# Nanobody design against a Lactobacillaceae BRCT domain-containing protein

Target, a BRCT domain-containing protein from Lactobacillaceae: MKRTGLQLLAFSNEIVLFTGTLTGYTRSEAQQLVLTAGGRVLNYCSSAVTLLVVGVIDKGLFEPPTTHKLTWALTHEIKIIGEAEFKQLIQNSY

Starting nanobody, numbered sequentially along the chain: EVQLLESGGGEVQPGGSLRLSCAASGFTSSNPLESWYRQAPGKQREWVSVIFSNGNTAYAESVKGRFTISRDNAKNTLYLQMSSLRAEDTAVYYCAKIDLNNTKPSDGSNMYWGQGTLVTVKP

The predicted pose of the binder on its target:
């Protein structure tokens, strides 16, 4: 992709999937922050996903749905970040 | 600087066993994902196994029951114990580590790769 002098928003060209529990945001708040920062969100594993954000995984949340999104992302070499990095990206956008 | 160094590859007969090691230096993370990948000749790289920060593990279906991932935090070393090896397991094996809480200063990524170690399963 060639930059032409336009400033890209933090999540421009990103399609974001979340798994686990974010401590600083509700799911709706986190998704809205992605949308406002130029991105899109999905609620399921798809080849269109570009970024997985992994929240806190409590021992009760290690059950298959959380593990499935994570192992799926590893299999497809989707970029994976934690909540601290997600927060940093949002803060640097504003 | 983070460096990952794989060892333990070699030639083995079908049904044999090998243990791969990945020694890390400079990698410190409170929230790592540590994994093995492999790439057979002429094929795309594929994920093999992961160990989570809490010790839970997961495996690709093609290796379940035959491969075991583990780590020794005191030695900062990741292992892959491979048994019941088959011809289709022939590949270069890579360790990879993801720091969920930080990115590399050099390129903004959070994933680190080793150089790989070759495993050959001979007929």
């Amino acid at each position: 992709m060639k930059r032409t002098g336009l400033q890209l928003l933090a999540f421009s060209n990103e399609i974001v999937l979340f798994t686990g529990t974010l401590t600083g945001y509700t799911r709706s708040e986190a998704q809205q922050l992605v949308l406002t920062a130029g991105g899109r969100v999905l609620n399921y594993c798809s080849s269109a996903v570009t970024l997985l954000v992994v929240g806190v995984i409590d021992k009760g949340l290690f059950e298959p749905p959380t593990t499935h999104k994570l192992t799926w992302a590893l299999t497809h070499e989707i970029k994976i970040i934690g909540e601290a990095e997600f927060k940093q990206l949002i803060q640097n956008s504003y | 600087e983070v460096q990952l160094l794989e060892s333990g590859g070699g030639e083995v007969q079908p049904g044999g066993s090998l243990r791969l090691s990945c020694a890390a230096s400079g990698f410190t993370s409170s929230n790592p994902l540590e994994s093995w990948y492999r790439q057979a000749p002429g094929k795309q790289r594929e994920w093999v196994s992961v160990i989570f920060s809490n010790g839970n593990t997961a495996y690709a279906e093609s290796v379940k029951g035959r491969f075991t991932i583990s780590r020794d935090n005191a030695k900062n070393t990741l292992y892959l114990q491979m048994s019941s090896l088959r011809a289709e397991d022939t590949a270069v094996y890579y360790c990879a580590k993801i720091d969920l809480n930080n990115t590399k200063p050099s390129d903004g990524s959070n994933m680190y790769w080793g150089q790989g170690t070759l495993v050959t399963v001979k007929p």

Nothing here comes from an assay: all structures and effects on binding are a model's predictions.

## Mutant 1

The binder's CDR3 takes two changes, leucine 100 to valine and asparagine 110 to aspartate. Leu100 rests on target Gly82, and Asn110 hydrogen-bonds to the backbone of target Ile80.

The pair greatly weakens predicted affinity, so the starting nanobody remains the working design. No reliable binding pose emerges. Valine's shorter reach or aspartate's inability to donate a side-chain hydrogen bond could be responsible.

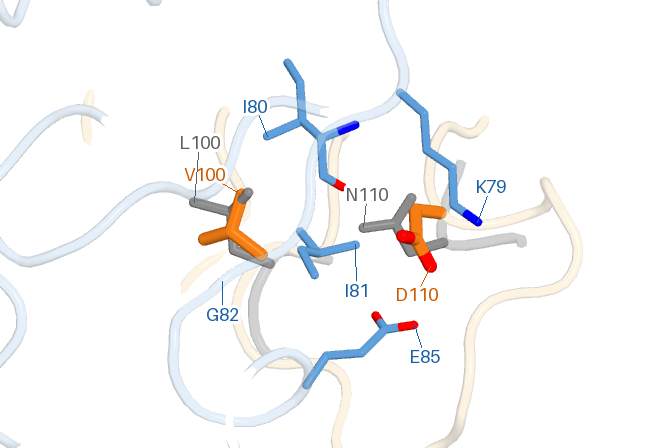
Leucine 100 to valine and asparagine 110 to aspartate, with old side chains gray, new ones orange, and target residues including Ile80 and Gly82 blue. Throughout, dashed lines are the polar contacts of just the one model drawn; the text counts only contacts that most of the models share.

## Mutant 2

Leucine 33 to valine in CDR1 accompanies valine 50 to isoleucine in CDR2. The original residues touch Leu70 and Leu74, respectively, on a target helix.

The combination appears highly detrimental to modelled binding, and the binder's placement becomes uncertain. Both changes preserve hydrophobicity, suggesting that shape matters at one or both sites.

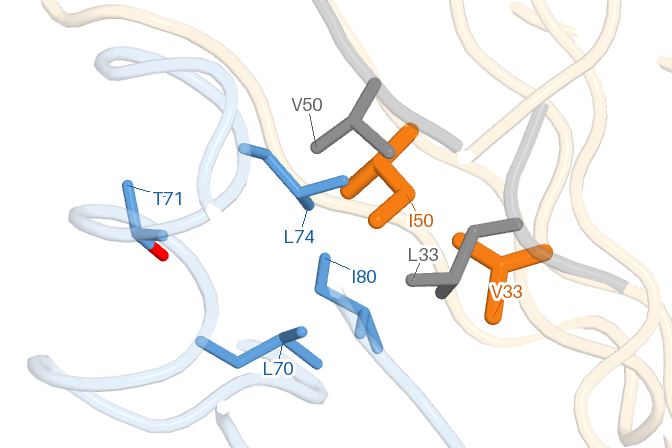
Leucine 33 to valine and valine 50 to isoleucine, near target Leu70 and Leu74.

## Mutant 3

In CDR3, leucine 100 to isoleucine joins asparagine 102 to arginine. Leu100 lies against target Gly82, while Asn102 grazes target Glu85.

After these changes, predicted affinity is much lower. Without a dependable pose, it is unclear whether isoleucine's branching or arginine's bulk and charge are at fault.

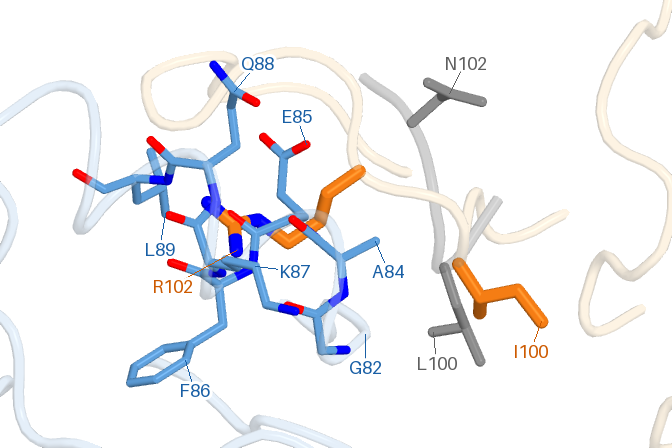
Leucine 100 to isoleucine and asparagine 102 to arginine, near target Gly82 and Glu85.

## Mutant 4

This mutant combines leucine 33 to aspartate with phenylalanine 52 to isoleucine. Both original residues contact target Leu70, and Phe52, in CDR2, also meets target Thr67.

With the working design as the baseline, the pair sharply lowers computed affinity. No convincing complex forms, possibly because aspartate brings charge to a nonpolar surface, though isoleucine may contribute.

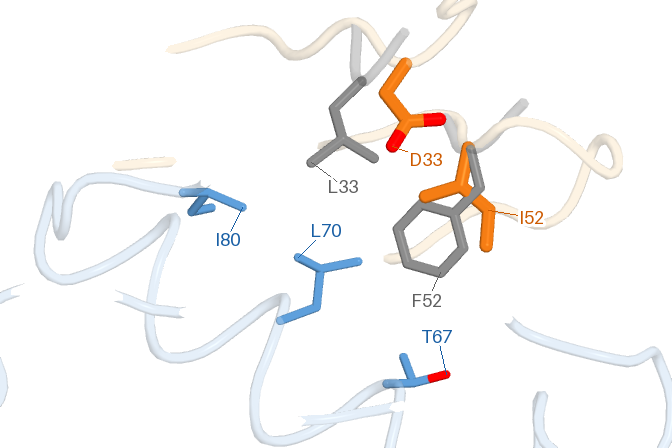
Leucine 33 to aspartate and phenylalanine 52 to isoleucine, beside target Thr67 and Leu70.

## Mutant 5

The changes are isoleucine 98 to valine and threonine 103 to tyrosine, both in CDR3. Ile98 sits against target Ile80, and Thr103 brushes target Glu85.

This variant loses much of its predicted affinity and cannot be positioned reliably. A shortened hydrophobic contact and crowding by tyrosine are both plausible causes.

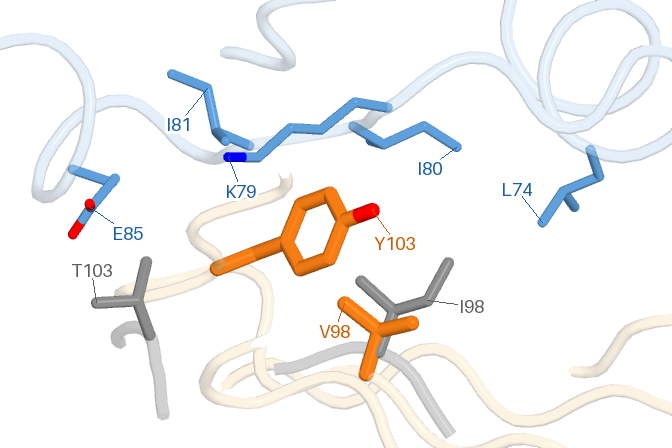
Isoleucine 98 to valine and threonine 103 to tyrosine, near target Ile80 and Glu85.

## Mutant 6

Leucine 33 to asparagine comes with phenylalanine 52 to glycine, replacing two binder side chains that cover target Leu70.

Swapped into the working design, these changes severely impair modelled binding. The pose is unresolved, probably because a polar amide and a residue with no side chain offer little hydrophobic packing.

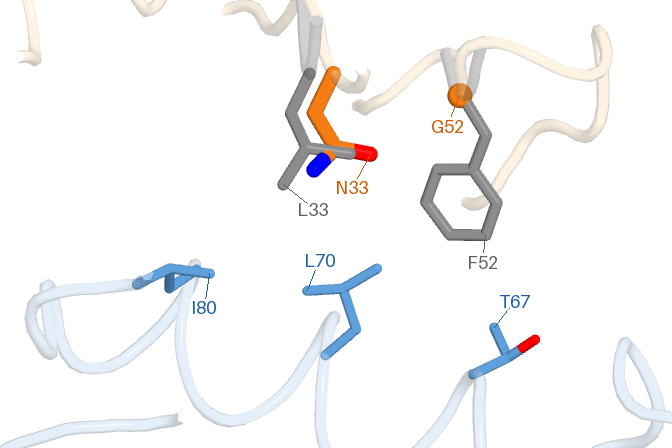
Leucine 33 to asparagine and phenylalanine 52 to glycine, beside target Thr67 and Leu70.

## Mutant 7

Leucine 33 to aspartate is now made alone, at the CDR1 contact with target Leu70.

The change greatly weakens predicted affinity, leaving no trustworthy pose. Aspartate therefore needs no accompanying change at binder position 52 to do harm, likely because burying a carboxylate against leucine is costly.

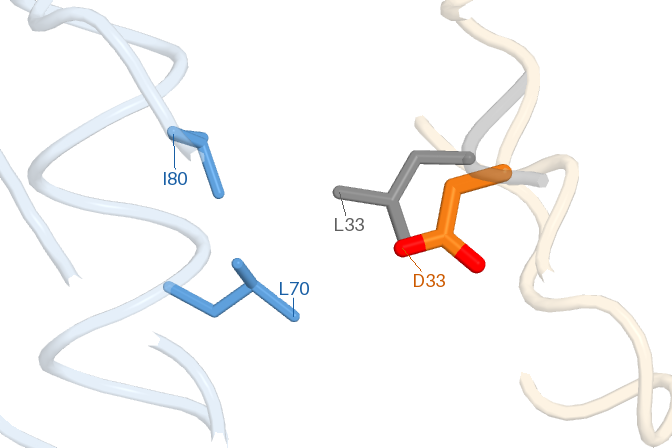
Leucine 33 to aspartate, with target Leu70 and Ile80.

## Mutant 8

Leucine 33 to tryptophan puts a large aromatic side chain where the binder meets target Leu70.

Tryptophan appears strongly detrimental to computed binding, and its contacts cannot be assigned. Alongside the valine, asparagine and aspartate mutants, this suggests that the site needs leucine's size as well as its hydrophobicity.

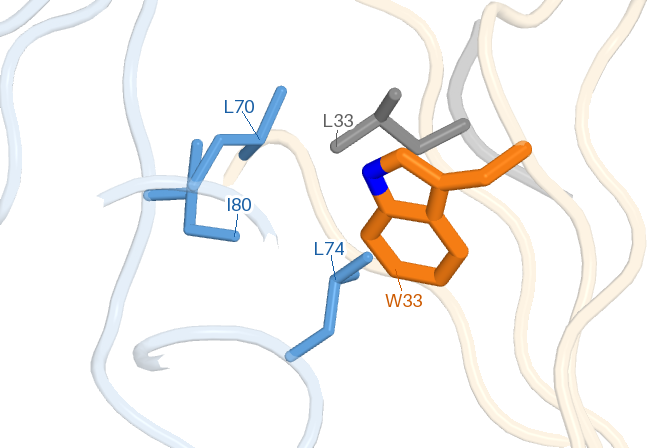
Leucine 33 to tryptophan, with target Leu70, Leu74 and Ile80.

## Mutant 9

Asparagine 56 to alanine in CDR2 is paired with proline 105 to methionine in CDR3. Neither original residue touches the target consistently.

After these changes, predicted affinity is much higher, and both enter the working design. Ala56 meets target Phe62, while Met105 lies along target Leu89 and Asn92. Elsewhere, binder Phe52 gains contact with target Ile57, binder Asn102 and Asn110 hydrogen-bond to target Glu85, and framework Trp47 leaves target Thr75. Added nonpolar packing may explain the gain, but this mutant cannot separate the two changes.

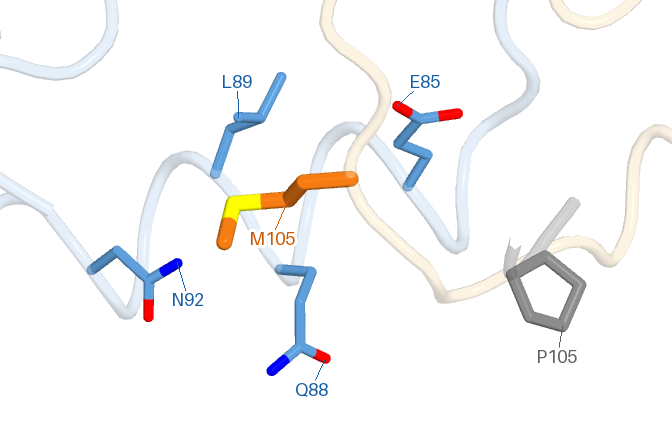
Proline 105 to methionine, with target Gln88, Leu89 and Asn92.

## Mutant 10

Aspartate 107 to proline alters a CDR3 residue that only skims target Lys79.

Relative to the working design, the change raises predicted affinity and is kept. Pro107 touches that lysine just as lightly, so contacts do not explain the gain. Proline may restrict the loop to a shape suited to binding.

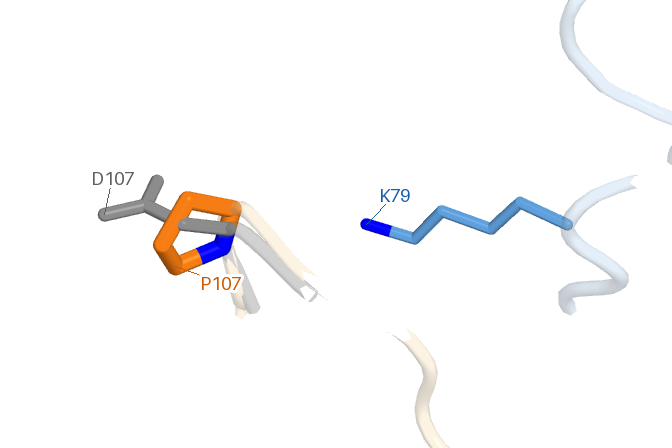
Aspartate 107 to proline, beside target Lys79.

## Mutant 11

Phenylalanine 52 to leucine replaces a CDR2 ring that rests on target Ile57 and Leu70.

The leucine variant gains predicted affinity and becomes the working design. Leu52 keeps target Ile57 and trades Leu70 for Phe62. Binder Asn54 now meets target Lys59, and binder Leu33 exchanges target Ile80 for Leu74. The smaller side chain may let CDR2 settle closer to the target loop carrying Phe62.

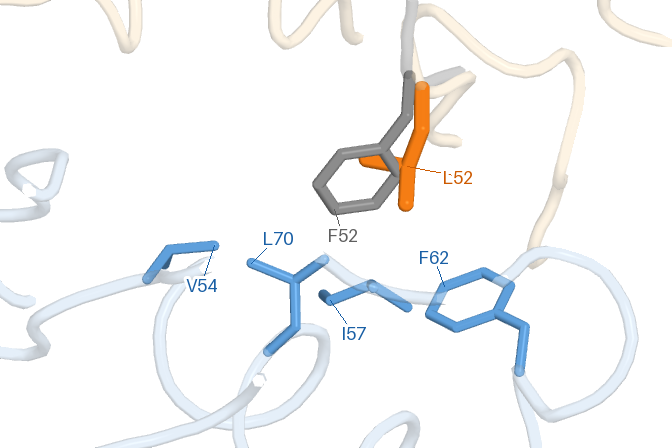
Phenylalanine 52 to leucine, among target Ile57, Phe62 and Leu70.

## Mutant 12

Leucine 100 to lysine introduces a positive charge where CDR3 now contacts target Val54 and Gly82.

Placed in the working design, lysine severely impairs modelled binding, and no clear pose remains. This nonpolar site probably cannot compensate a charged group for losing its surrounding water.

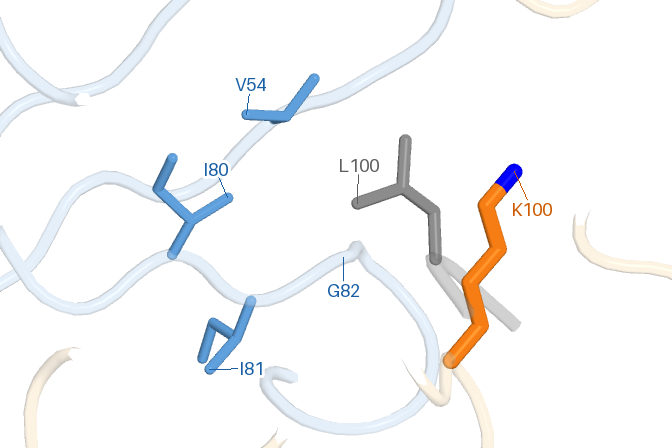
Leucine 100 to lysine, with target Val54 and Gly82.

## Mutant 13

Valine 50 to glutamate accompanies leucine 100 to glutamine. Binder Val50 touches target Leu74, and binder Leu100 touches target Val54 and Gly82.

Together the changes greatly weaken predicted affinity, and the binder has no settled placement. Both make a hydrophobic contact polar, so either could account for the loss.

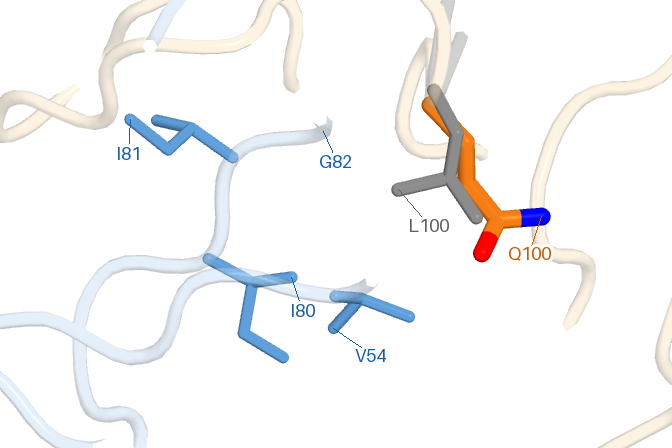
Leucine 100 to glutamine, with target Val54 and Gly82.

## Mutant 14

Methionine 105 to proline restores the starting CDR3 residue. Met105 lies against Gln88, Leu89 and Asn92 on a target helix.

The reversal appears largely inconsequential for predicted binding, and Met105 stays. Pro105 still reaches target Gln88 and Leu89, suggesting that the Asn92 contact is dispensable. This points toward binder Ala56 as the main contributor in mutant 9, although the working design has changed since then.

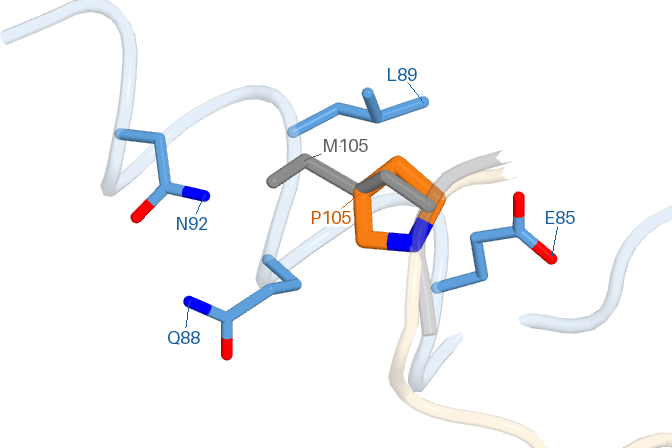
Methionine 105 to proline, with target Gln88, Leu89 and Asn92.

## Mutant 15

Lysine 104 to asparagine removes a CDR3 charge in marginal contact with target Glu85.

After the change, computed affinity is about the same, and Lys104 is retained. Asn104 remains peripheral, while binder Thr103 gains contact with target Gln88 and the backbone of binder Ser106 loses its hydrogen bond to target Glu85. The lysine's charge seems to contribute little.

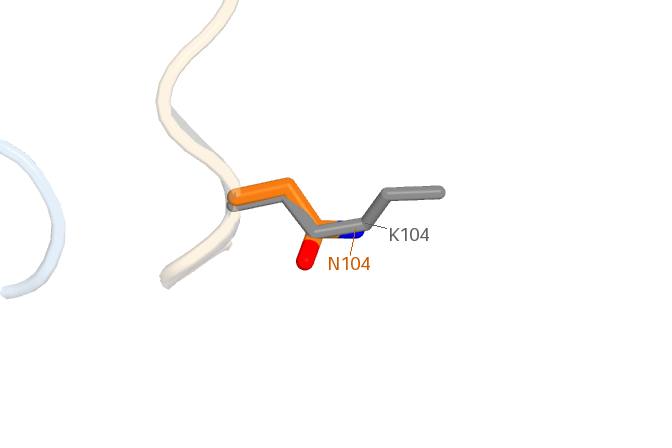
Lysine 104 to asparagine, with no target residue near enough to draw.

## Mutant 16

Asparagine 101 to aspartate adds a negative charge where CDR3 grazes target Ala84.

Against the working design, this keeps predicted affinity near baseline and is not adopted. Asp101 makes the same light contact. Binder Ser106 loses its backbone hydrogen bonds to target Lys79 and Glu85, and binder Asn110 switches from target Glu85 to the Ile80 backbone. These polar contacts can apparently rearrange at little cost.

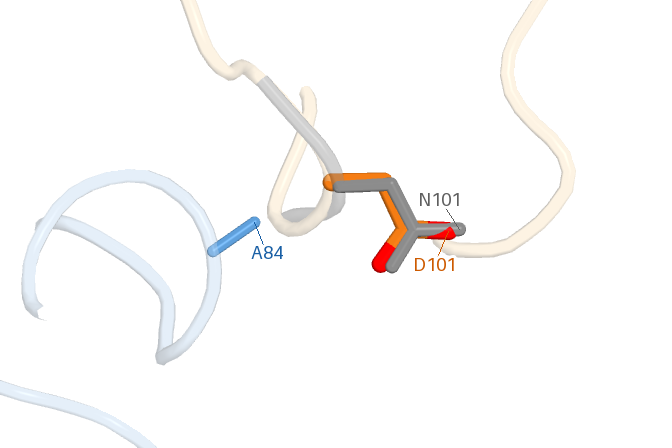
Asparagine 101 to aspartate, beside target Ala84.

## Mutant 17

Leucine 100 to valine, this time alone, shortens the binder side chain lying on target Val54 and Gly82.

The valine variant loses substantial predicted affinity and is set aside. Val100 forms a backbone-to-backbone hydrogen bond with target Gly82, but leucine's packing is gone. Binder Asn102 loses its hydrogen bonds to target Glu85, and binder Leu33 leaves target Leu74. Valine is probably too short to anchor the loop.

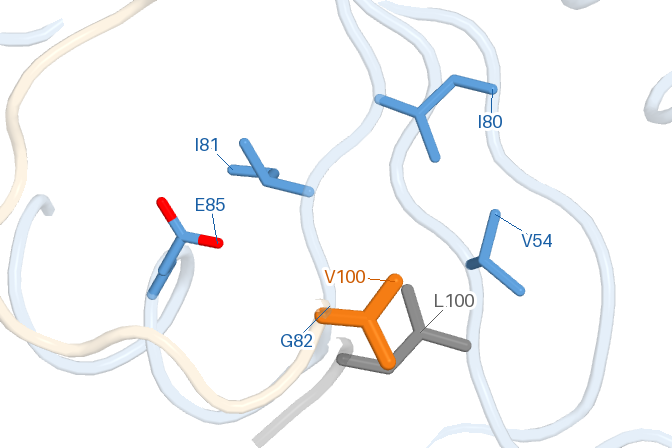
Leucine 100 to valine, with target Val54, Gly82 and Glu85.

## Mutant 18

Glycine 108 to lysine adds a side chain to a CDR3 residue whose backbone hydrogen-bonds to target Lys79.

Swapped into the working design, lysine scarcely alters modelled binding, and Gly108 stays. Lys108 only brushes target Lys79, so the lost hydrogen bond seems to be worth little, perhaps because water can replace it.

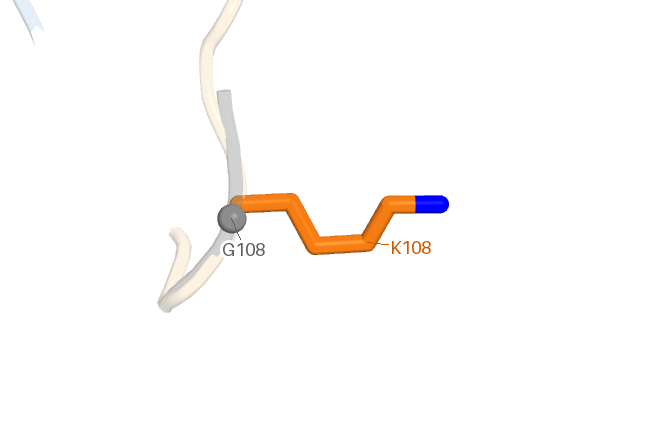
Glycine 108 to lysine, with no target residue near enough to draw.

## Mutant 19

Leucine 100 to glutamate joins lysine 104 to histidine in CDR3. Leu100 rests on target Val54 and Gly82, while Lys104 skims target Glu85.

The pair greatly weakens predicted affinity and is not kept. Glu100 finds no stable contact, and His104 grazes target Lys79. Other contacts shift too, with binder Leu33 moving from target Leu74 to Ile80 and framework Tyr37 no longer lying against target Glu77. Glutamate is the likelier cause, since position 104 tolerates asparagine whereas every mutant lacking Leu100 fares badly.

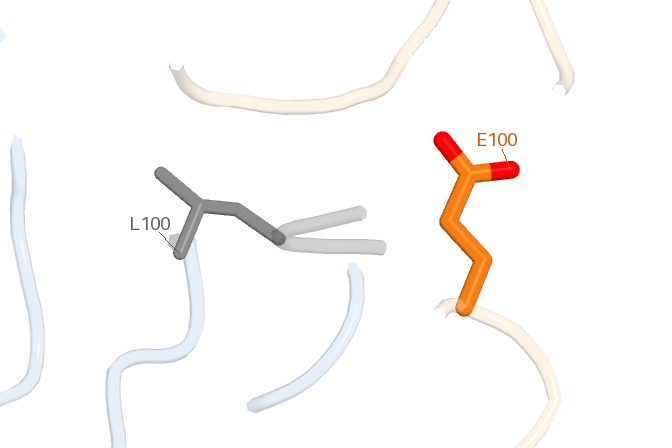
Leucine 100 to glutamate, with no target residue near enough to draw.

## The final design and what the target favors

The best design is mutant 11, predicted to bind far better than the start. It carries phenylalanine 52 to leucine, asparagine 56 to alanine, proline 105 to methionine and aspartate 107 to proline.

Final sequence: EVQLLESGGGEVQPGGSLRLSCAASGFTSSNPLESWYRQAPGKQREWVSVILSNGATAYAESVKGRFTISRDNAKNTLYLQMSSLRAEDTAVYYCAKIDLNNTKMSPGSNMYWGQGTLVTVKP

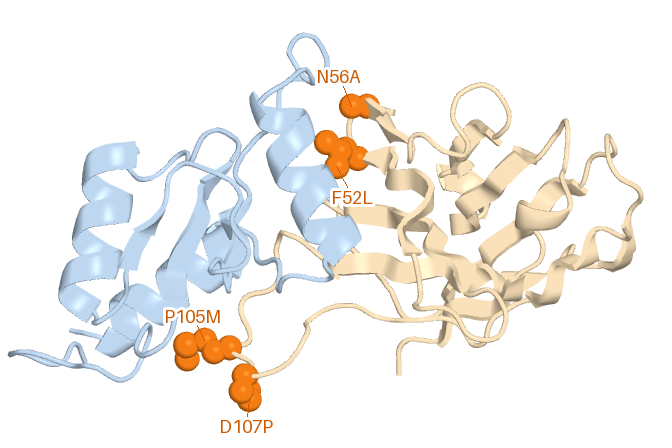
The final complex, with the target pale blue, the binder pale orange and side chains that differ from the start as orange spheres.

The predictions favor a closely fitted hydrophobic core, with binder Leu33 on target Leu70 and Leu74, and binder Leu100 on target Val54 and Gly82. Binder Val50 and Ile98, on target Leu74 and Ile80 respectively, also look worth keeping, though each is changed only in a pair. The untested framework contacts place Trp47 on target Thr71 and Leu74, Tyr37 in a hydrogen bond with the target Leu74 backbone, and Arg45 in a salt bridge with target Glu77.

Around this core, the predictions favor modest nonpolar side chains in CDR2, with Leu52 and Ala56 facing target Phe62, and proline at CDR3 position 107. CDR3 also hydrogen-bonds to target Lys79 and Glu85, but its positions 101, 104, 105 and 108 each tolerate an alternative. The changes to avoid are those that add charge or polarity to the core, or that alter the size or branching of the binder's leucines at positions 33 and 100.